# An antibody Fv against an elongation factor-like protein

The target is a translation elongation factor-like protein from Candidatus Heimdallarchaeota archaeon.

Target sequence: MLAEEKVGEVFKFFAEPSVAAINVSDEIKIGDEIQFLGATTCFKMKVKSMEIEGESVEKVTAGQKVGIKVPERVRPNDEVYRVTE

Starting Fv, with heavy (HC) and light (LC) chains each numbered sequentially: VH: EVQLQESGPSLVKPSQTLSLTCSVTGDLITSNIWSWIRKFPGNKLEYMGYIDDDGSTGYHPSLKSRISITRDTSKNQHYLQLSSVTTEDTATYYCANGLPEYWGEGTLVTVSA VL: DIVLTQSPATLSVTPGDSVSLSCRASQSVSIMLHWYQQKSHESPRLLIKYVSRRESGIPSRFSGSGSGTDFTLSINSVETEDFGMYFCQQALGSDMTFGGGTKLEIK

The two are predicted to dock like this:
Amino acid sequence: MLAEEKVGEVFKFFAEPSVAAINVSDEIKIGDEIQFLGATTCFKMKVKSMEIEGESVEKVTAGQKVGIKVPERVRPNDEVYRVTE
Amino acid sequence: EVQLQESGPSLVKPSQTLSLTCSVTGDLITSNIWSWIRKFPGNKLEYMGYIDDDGSTGYHPSLKSRISITRDTSKNQHYLQLSSVTTEDTATYYCANGLPEYWGEGTLVTVSA
Amino acid sequence: DIVLTQSPATLSVTPGDSVSLSCRASQSVSIMLHWYQQKSHESPRLLIKYVSRRESGIPSRFSGSGSGTDFTLSINSVETEDFGMYFCQQALGSDMTFGGGTKLEIK
């Protein structure tokens, strides 16, 4: 249903590679389902890859900045939630 | 804390252009989406349009021929222009950010001959 | 245009009553539905975003529910500070729209 736990917030979108740069506030792992919510943003995705400073990672925790390729445009201050159903 | 303040004339004559300024403190206008909303007599709200973090705009279809939202990033301000006003444009005008989350205090604009 | 219909137009209650305010959309807005409060001589205040997510600082007596086309704002045990106008807003369509509002007033 609705995402329940906030795991991050977008601070930049890189349009050409379609990557959201996210300030992480709670753990995100490969395989998680996450939802982006913003003024005009509403989509879910499965986390298939993540990068910190160009290096692939499998898990990120609060305080880190992560890049995640996204299927749609996101904007600064869009919120990221973990989906739990 | 983000603060928004509308400014501009409170009285505009029919057929003229309504021009308002939104001054933003506590955040950069390049880091969010910014919008204009108006409240008509009788408590009806209308979302007029927005200017995105990259400067692109979106407008309500009914206003598209008359509305312009612009910005000056060096002053941290964004602007509303509404041309060819009539008495039906009398309303309290608000600027806001995001969803919106934060709204300005609002400014009443009366369109009257 | 997506039309949001709010009902009732006016709701008269005594402090301590629990109430539900309805917002119905003319077509699905998914979860892109927000609720605002506006008291006399104040600017609107975001209460609930994305149907059910309470904004920071909003008392727990406010809650939201629904999906698609039918949405509800619930206020458990209305307090005197809660009287005022309540608006829903959709953000899914090509234009954003507000409902006509519900006035919550003291009986």

All structures and binding effects described here are predicted by computation, not measured at the bench.

## The contacts around target Gly38 and Ala39

Step 1 makes HC I33K/L99R. HC Ile33 rests against target Ala39, and HC Leu99 grazes target Gly38 and Ala39. With the starting design as the baseline, the predicted binding outcome is a large loss. The variant cannot be placed reliably, but two long, positive side chains plausibly suit this small, uncharged patch poorly.

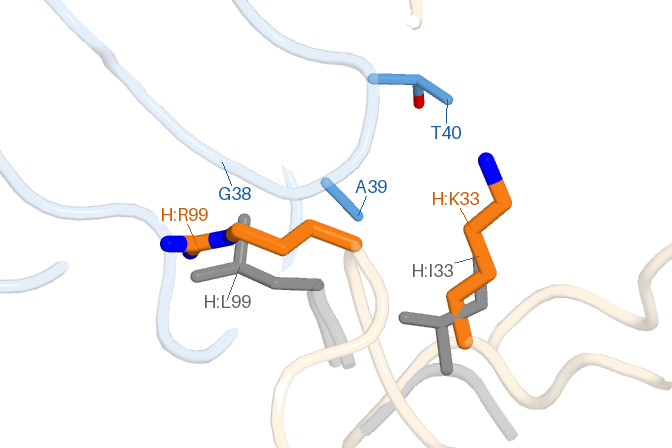
HC I33K/L99R, with old side chains in gray, new ones in orange, and target Gly38, Ala39 and Thr40 in blue. Dashes in these pictures mark polar contacts in a single prediction; the text follows the consensus of the predictions, so the two can differ.

Step 2 pairs HC D54E with LC Y50V. HC Asp54 forms a salt bridge with target Arg73, while LC Tyr50 lies against target Leu37 and hydrogen-bonds to the Gly38 backbone. This binder is predicted to underperform the baseline. HC Glu54 keeps its bridge, although HC Asp52 loses its own to Arg73. LC Val50 still meets Leu37 but lacks the hydrogen bond. Either mutation could be responsible.

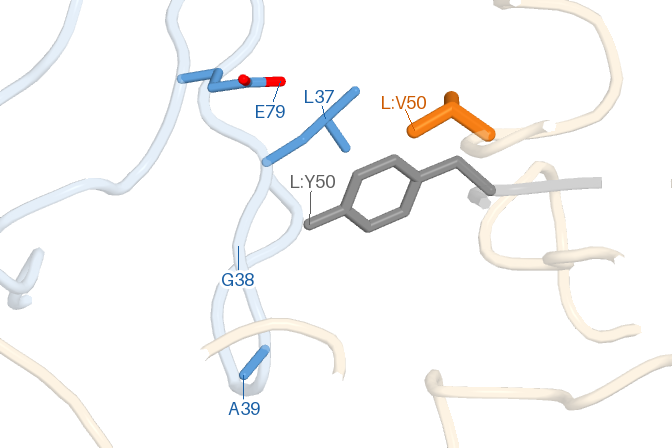
LC Y50V beside target Leu37, Gly38, Ala39 and Glu79.

Step 3 examines LC S30G/I31M/S94K. Of the original residues, only Ile31 has a steady partner, target Leu37. Modelled binding is essentially unaffected, and the baseline stays. LC Met31 brushes target Gln35 and Leu37, while the other two positions remain unengaged, which may explain their tolerance.

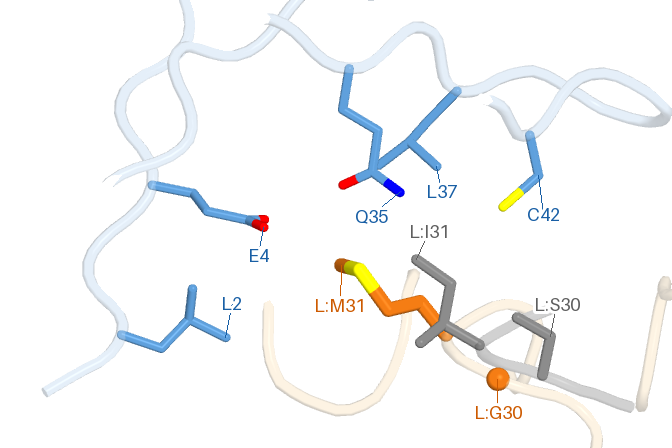
LC S30G/I31M with target Leu2, Gln35, Leu37 and Cys42.

Step 4 makes LC Y50W/S52E/R53D. Tyr50 contacts target Leu37 and Gly38, Ser52 has no steady partner, and Arg53 leans on target Tyr81. The variant is expected to rank below the baseline as a binder. LC Trp50 spreads across target Leu2, Leu37, Gly38, Glu79 and Tyr81, and LC Glu52 hydrogen-bonds to the backbone of target Met1 and Leu2. LC Asp53 bonds to Tyr81 but sits near the negative Glu79, so repulsion may outweigh the added contact.

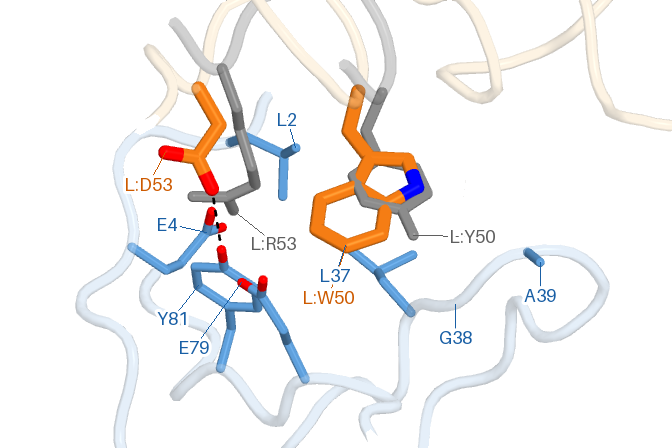
LC Y50W/R53D among target Leu2, Leu37, Gly38, Glu79 and Tyr81.

Step 5 makes LC M32T/Y50L/M96V. Met32 sits against target Cys42, Tyr50 engages target Leu37 and Gly38, and Met96 skims target Ala39 and Thr40. Predicted binding strength shrinks sharply. No dependable bound arrangement emerges; shortening three side chains at once may leave too little surface in contact.

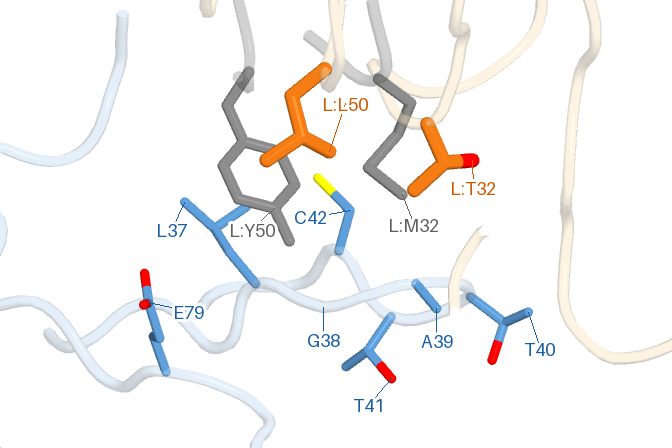
LC M32T/Y50L along the target stretch from Leu37 to Cys42.

Step 6 combines HC N32Y with LC Y50D. HC Asn32 only just reaches target Asn77, and LC Tyr50 holds target Leu37 and Gly38. The prediction is a looser binder than the baseline. HC Tyr32 settles against Asn77, and LC Arg53 gains bonds to target Glu79 and Tyr81, but LC Asp50 has no lasting contact. The gains apparently cannot make up for replacing a ring with a short acid beside a hydrophobic leucine.

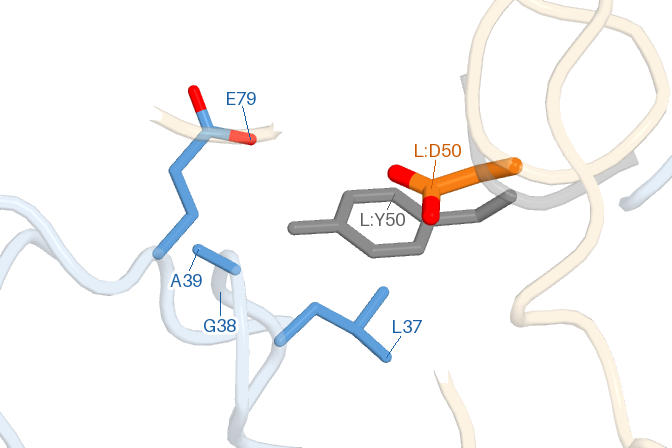
LC Y50D near target Leu37, Gly38, Ala39 and Glu79.

## The region of target Asn77, Glu79 and Tyr81

Step 7 joins HC L99F to LC K49E. HC Leu99 lightly touches target Gly38 and Ala39, and the framework residue LC Lys49 forms a salt bridge with target Glu79. Against the baseline, the computed outcome is a loss of binding. The new contacts are uncertain. Charge reversal opposite Glu79 is a likely cause, though the bulkier phenylalanine may contribute.

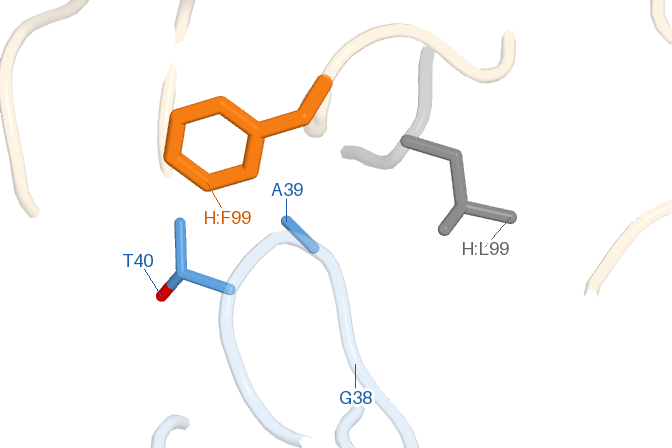
HC L99F, laid onto the earlier design's pose, with target Gly38, Ala39 and Thr40.

Step 8 makes HC D53I and LC R53N. HC Asp53 bridges to target Arg73 and touches Pro76, while LC Arg53 lies on target Tyr81. In the model, this binder underperforms the baseline. HC Ile53 rests against target Arg75 and Pro76, and LC Asn53 hydrogen-bonds to Tyr81. The missing salt bridge is the simplest explanation, but it is not isolated.

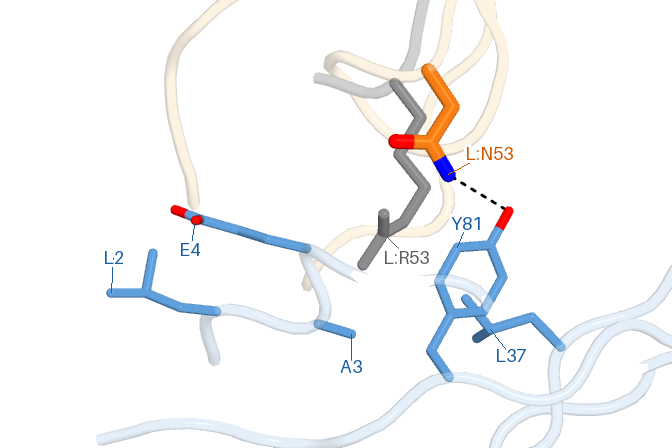
LC R53N with target Leu2, Leu37 and Tyr81.

Step 9 examines HC S31N with LC R53V. HC Ser31 hydrogen-bonds through its backbone to target Asn77, and LC Arg53 contacts target Tyr81. Predicted binding is enhanced, and both mutations enter the baseline. HC Asn31 keeps the backbone bond, LC Val53 grazes target Leu2 and Tyr81, and HC Leu99 now sits against target Gly38. The Fv may seat more closely, but the mutated residues' own contacts do not explain the gain.

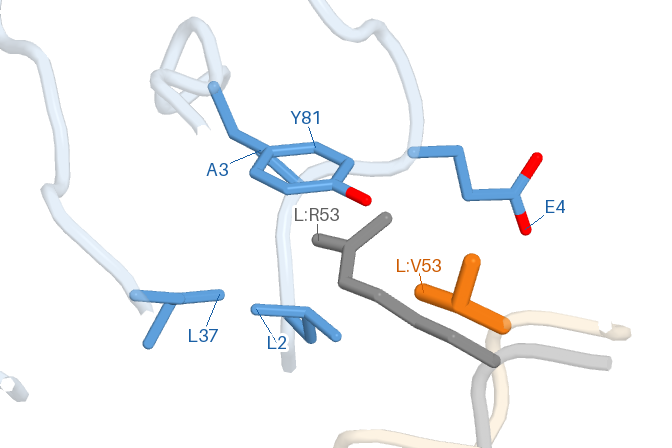
LC R53V beside target Leu2, Leu37 and Tyr81.

## The target loops at Ala39 and Arg75

Step 10 makes HC L99I and LC M96K. HC Leu99 contacts target Gly38, and LC Met96 brushes target Ala39 and Thr40. The variant is expected to rank alongside the baseline and is not kept. HC Ile99 covers both Gly38 and Ala39, and LC Lys96 hydrogen-bonds to the Ala39 backbone. However, LC Tyr50 loses a bond that it makes to the target Leu37 backbone in this baseline, so the changes may cancel.

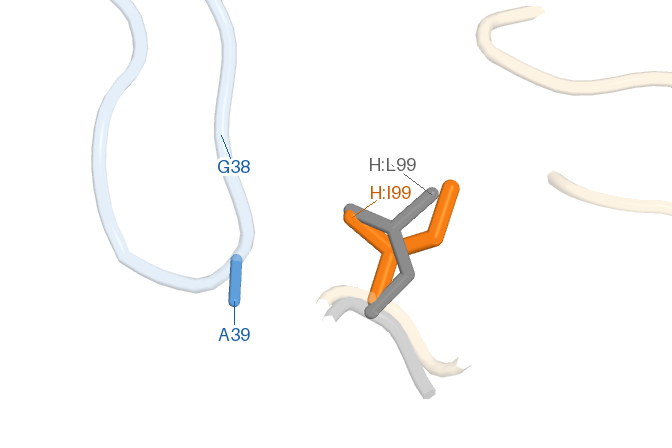
HC L99I next to target Gly38 and Ala39.

Step 11 combines HC D52N with LC K49R/G93A. HC Asp52 bridges to target Arg73 and Arg75, LC Lys49 pairs with target Glu79, and LC Gly93 has no steady partner. Computed binding strength falls greatly. LC Arg49 preserves its salt bridge and LC Ala93 stays unengaged, but HC Asn52 trades its bridges for a hydrogen bond to Arg75. HC Ile33 and Leu99 also lose their hold on target Ala39 and Gly38. Removing negative charge beside the arginines probably matters most.

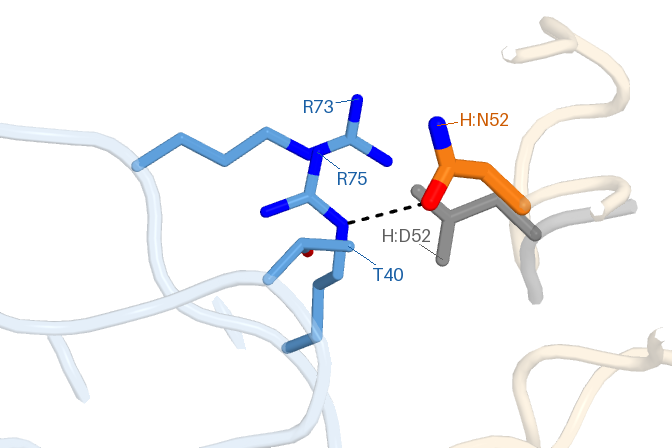
HC D52N with target Thr40, Arg73 and Arg75.

Step 12 makes HC D52E and LC Y50L. HC Asp52 pairs with target Arg73 and Arg75, and LC Tyr50 bonds to the backbone of target Leu37 and Gly38. The prediction is a far looser binder than the baseline, with no trustworthy geometry. Glutamate keeps the charge but may be too long, and leucine lacks the aromatic ring. Their effects cannot be separated.

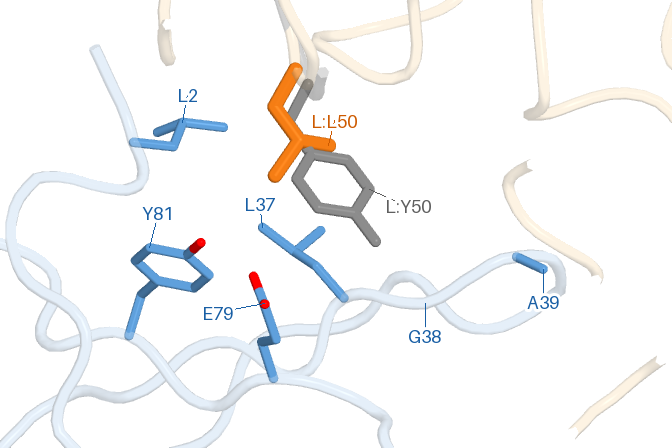
LC Y50L among target Leu2, Leu37, Gly38, Glu79 and Tyr81.

Step 13 makes HC N31Q/D53T/L99N. Asn31 bonds to target Asn77, Asp53 engages target Arg73 and Pro76, and Leu99 meets target Gly38. Relative to the baseline, the modelled outcome is a loss. HC Gln31 lacks the backbone bond, HC Thr53 offers Arg73 only a hydrogen bond, and HC Asn99 hardly reaches target Ala39. Extra contacts from HC Ile33 and Asp54 seem insufficient to offset these weakened sites.

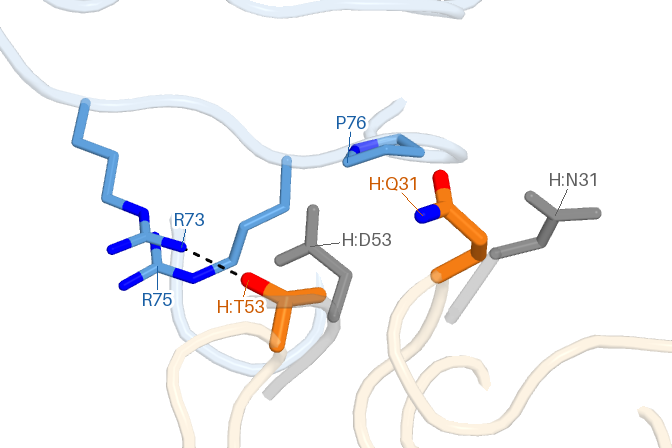
HC N31Q/D53T near target Arg73, Arg75 and Pro76.

## The Leu37 patch and the Arg73–Asn77 stretch of the target

Step 14 makes LC I31L/Y50S. Ile31 lies against target Leu2 and Leu37, and Tyr50 engages target Leu37 and Gly38. This binder is predicted to fall far short of the baseline. Its placement is unresolved, but shrinking tyrosine to serine is a more likely cause than exchanging two similar hydrophobic residues.

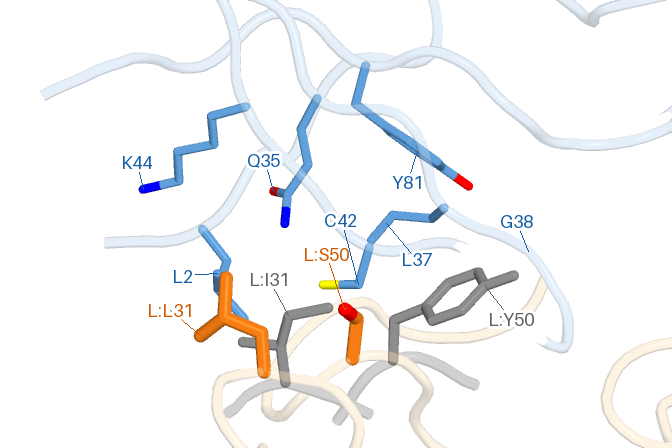
LC I31L/Y50S with target Leu2, Gln35, Leu37 and Gly38.

Step 15 examines HC N31Y/I33L with LC K49N. The original residues contact target Asn77, Ala39 and Glu79, respectively. Predicted binding is greatly diminished, and the model settles on no reliable complex. Asparagine cannot form the salt bridge to Glu79, and the altered HC shapes may also disturb the fit.

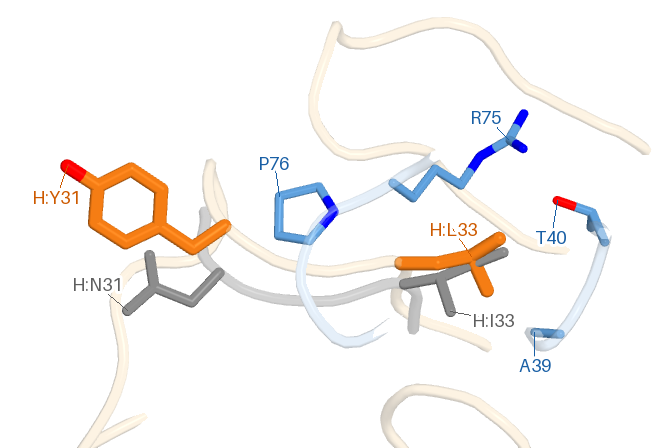
HC N31Y/I33L beside target Ala39, Thr40, Arg75 and Pro76.

Step 16 makes HC D52G/S56D/L99I. Asp52 bridges to target Arg73 and Arg75, Ser56 has no steady contact, and Leu99 touches target Gly38. The variant is expected to rank above the baseline, and all three mutations are carried forward. HC Gly52 only grazes Arg75, but HC Asp56 and Asp53 both gain salt bridges to it, and HC Ile99 covers target Gly38 and Ala39. Unlike in step 11, the charge is relocated, which may explain why Asp52 becomes dispensable. No single mutation can take the credit.

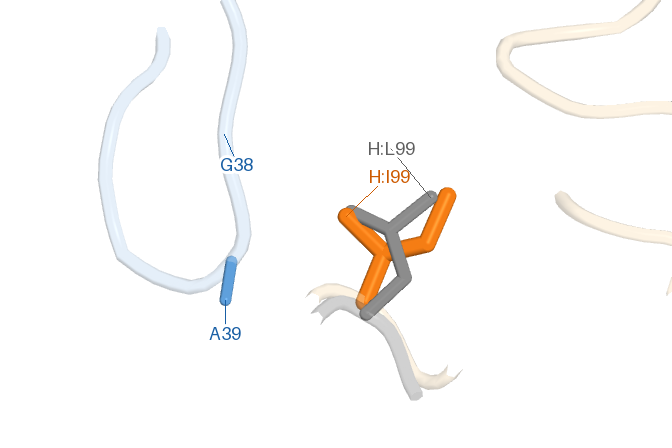
HC L99I with target Gly38 and Ala39.

Step 17 combines HC N31D/D53E with LC Y50F. HC Asn31 bonds to target Asn77, HC Asp53 engages target Arg73, Arg75 and Pro76, and LC Tyr50 holds target Leu37 and Gly38. Predicted binding strength persists at about the same level, and the baseline stays. Both HC replacements preserve their contacts, although HC Ile99 loses its own. LC Phe50 lies across Leu37 and Gly38 without a hydrogen bond, suggesting that the ring matters more than the hydroxyl.

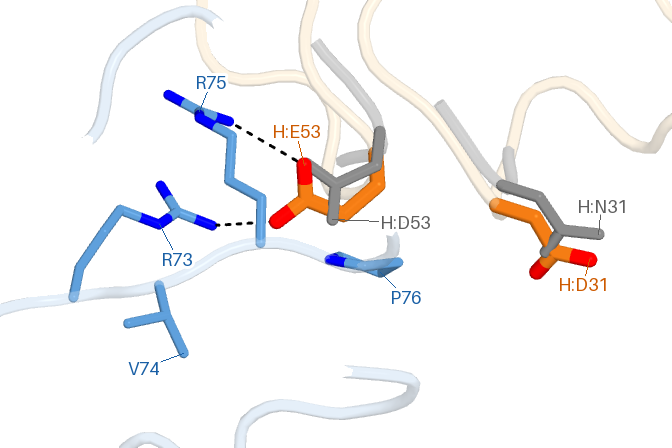
HC N31D/D53E along target Arg73, Val74, Arg75 and Pro76.

Step 18 pairs HC I29V with LC I31L. HC Ile29 has no steady target contact, and LC Ile31 rests on target Leu37. The prediction is a tighter binder than the baseline, and both mutations are kept. HC Val29 remains unengaged and HC Ile99 loses contact with target Gly38, but LC Leu31 reaches target Leu2, Gln35 and Leu37. This broader fit is the likely benefit, though an indirect effect of HC I29V remains possible. It also points to LC Y50S as the problem in step 14.

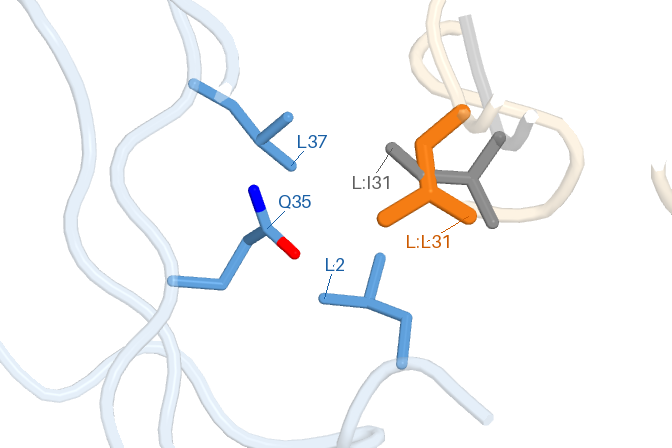
LC I31L with target Leu2, Gln35 and Leu37.

## The whole interface

The best design comes from step 18 and carries HC I29V/S31N/D52G/S56D/L99I and LC I31L/R53V. It is predicted to bind far better than the start, with a confidently modelled interface.

Final sequence: VH: EVQLQESGPSLVKPSQTLSLTCSVTGDLVTNNIWSWIRKFPGNKLEYMGYIGDDGDTGYHPSLKSRISITRDTSKNQHYLQLSSVTTEDTATYYCANGIPEYWGEGTLVTVSA VL: DIVLTQSPATLSVTPGDSVSLSCRASQSVSLMLHWYQQKSHESPRLLIKYVSVRESGIPSRFSGSGSGTDFTLSINSVETEDFGMYFCQQALGSDMTFGGGTKLEIK

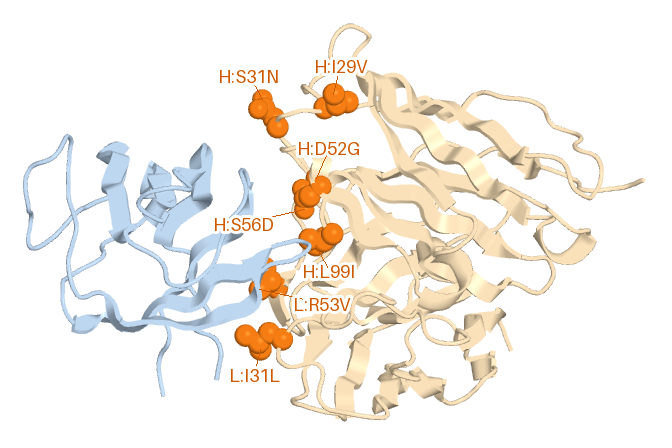
The final complex, with the target pale blue, the binder pale orange, and side chains that differ from the start as orange spheres.

The predictions favor an acidic cluster facing target Arg73 and Arg75, here HC Asp53, Asp54 and Asp56, and a positive residue at LC 49 opposite target Glu79. Around target Leu37 they favor a tyrosine or phenylalanine ring at LC 50, with leucine at LC 31. Uncharged side chains cover the neighboring surface: HC Ile33 and Ile99 meet target Ala39, HC Tyr50 meets target Thr40, LC Met32 meets target Cys42, and LC Val53 meets target Tyr81. HC 31 holds target Asn77 through its backbone, a bond seen with serine, asparagine and aspartate.

Because mutations come in groups, the warnings are inferences. The predictions disfavor removing an acid from the HC cluster without replacing it nearby, losing the positive charge at LC 49, or putting a nonaromatic residue at LC 50. They also argue against an acid at LC 53, close to target Glu79, and against long, positive side chains at HC 33 and 99.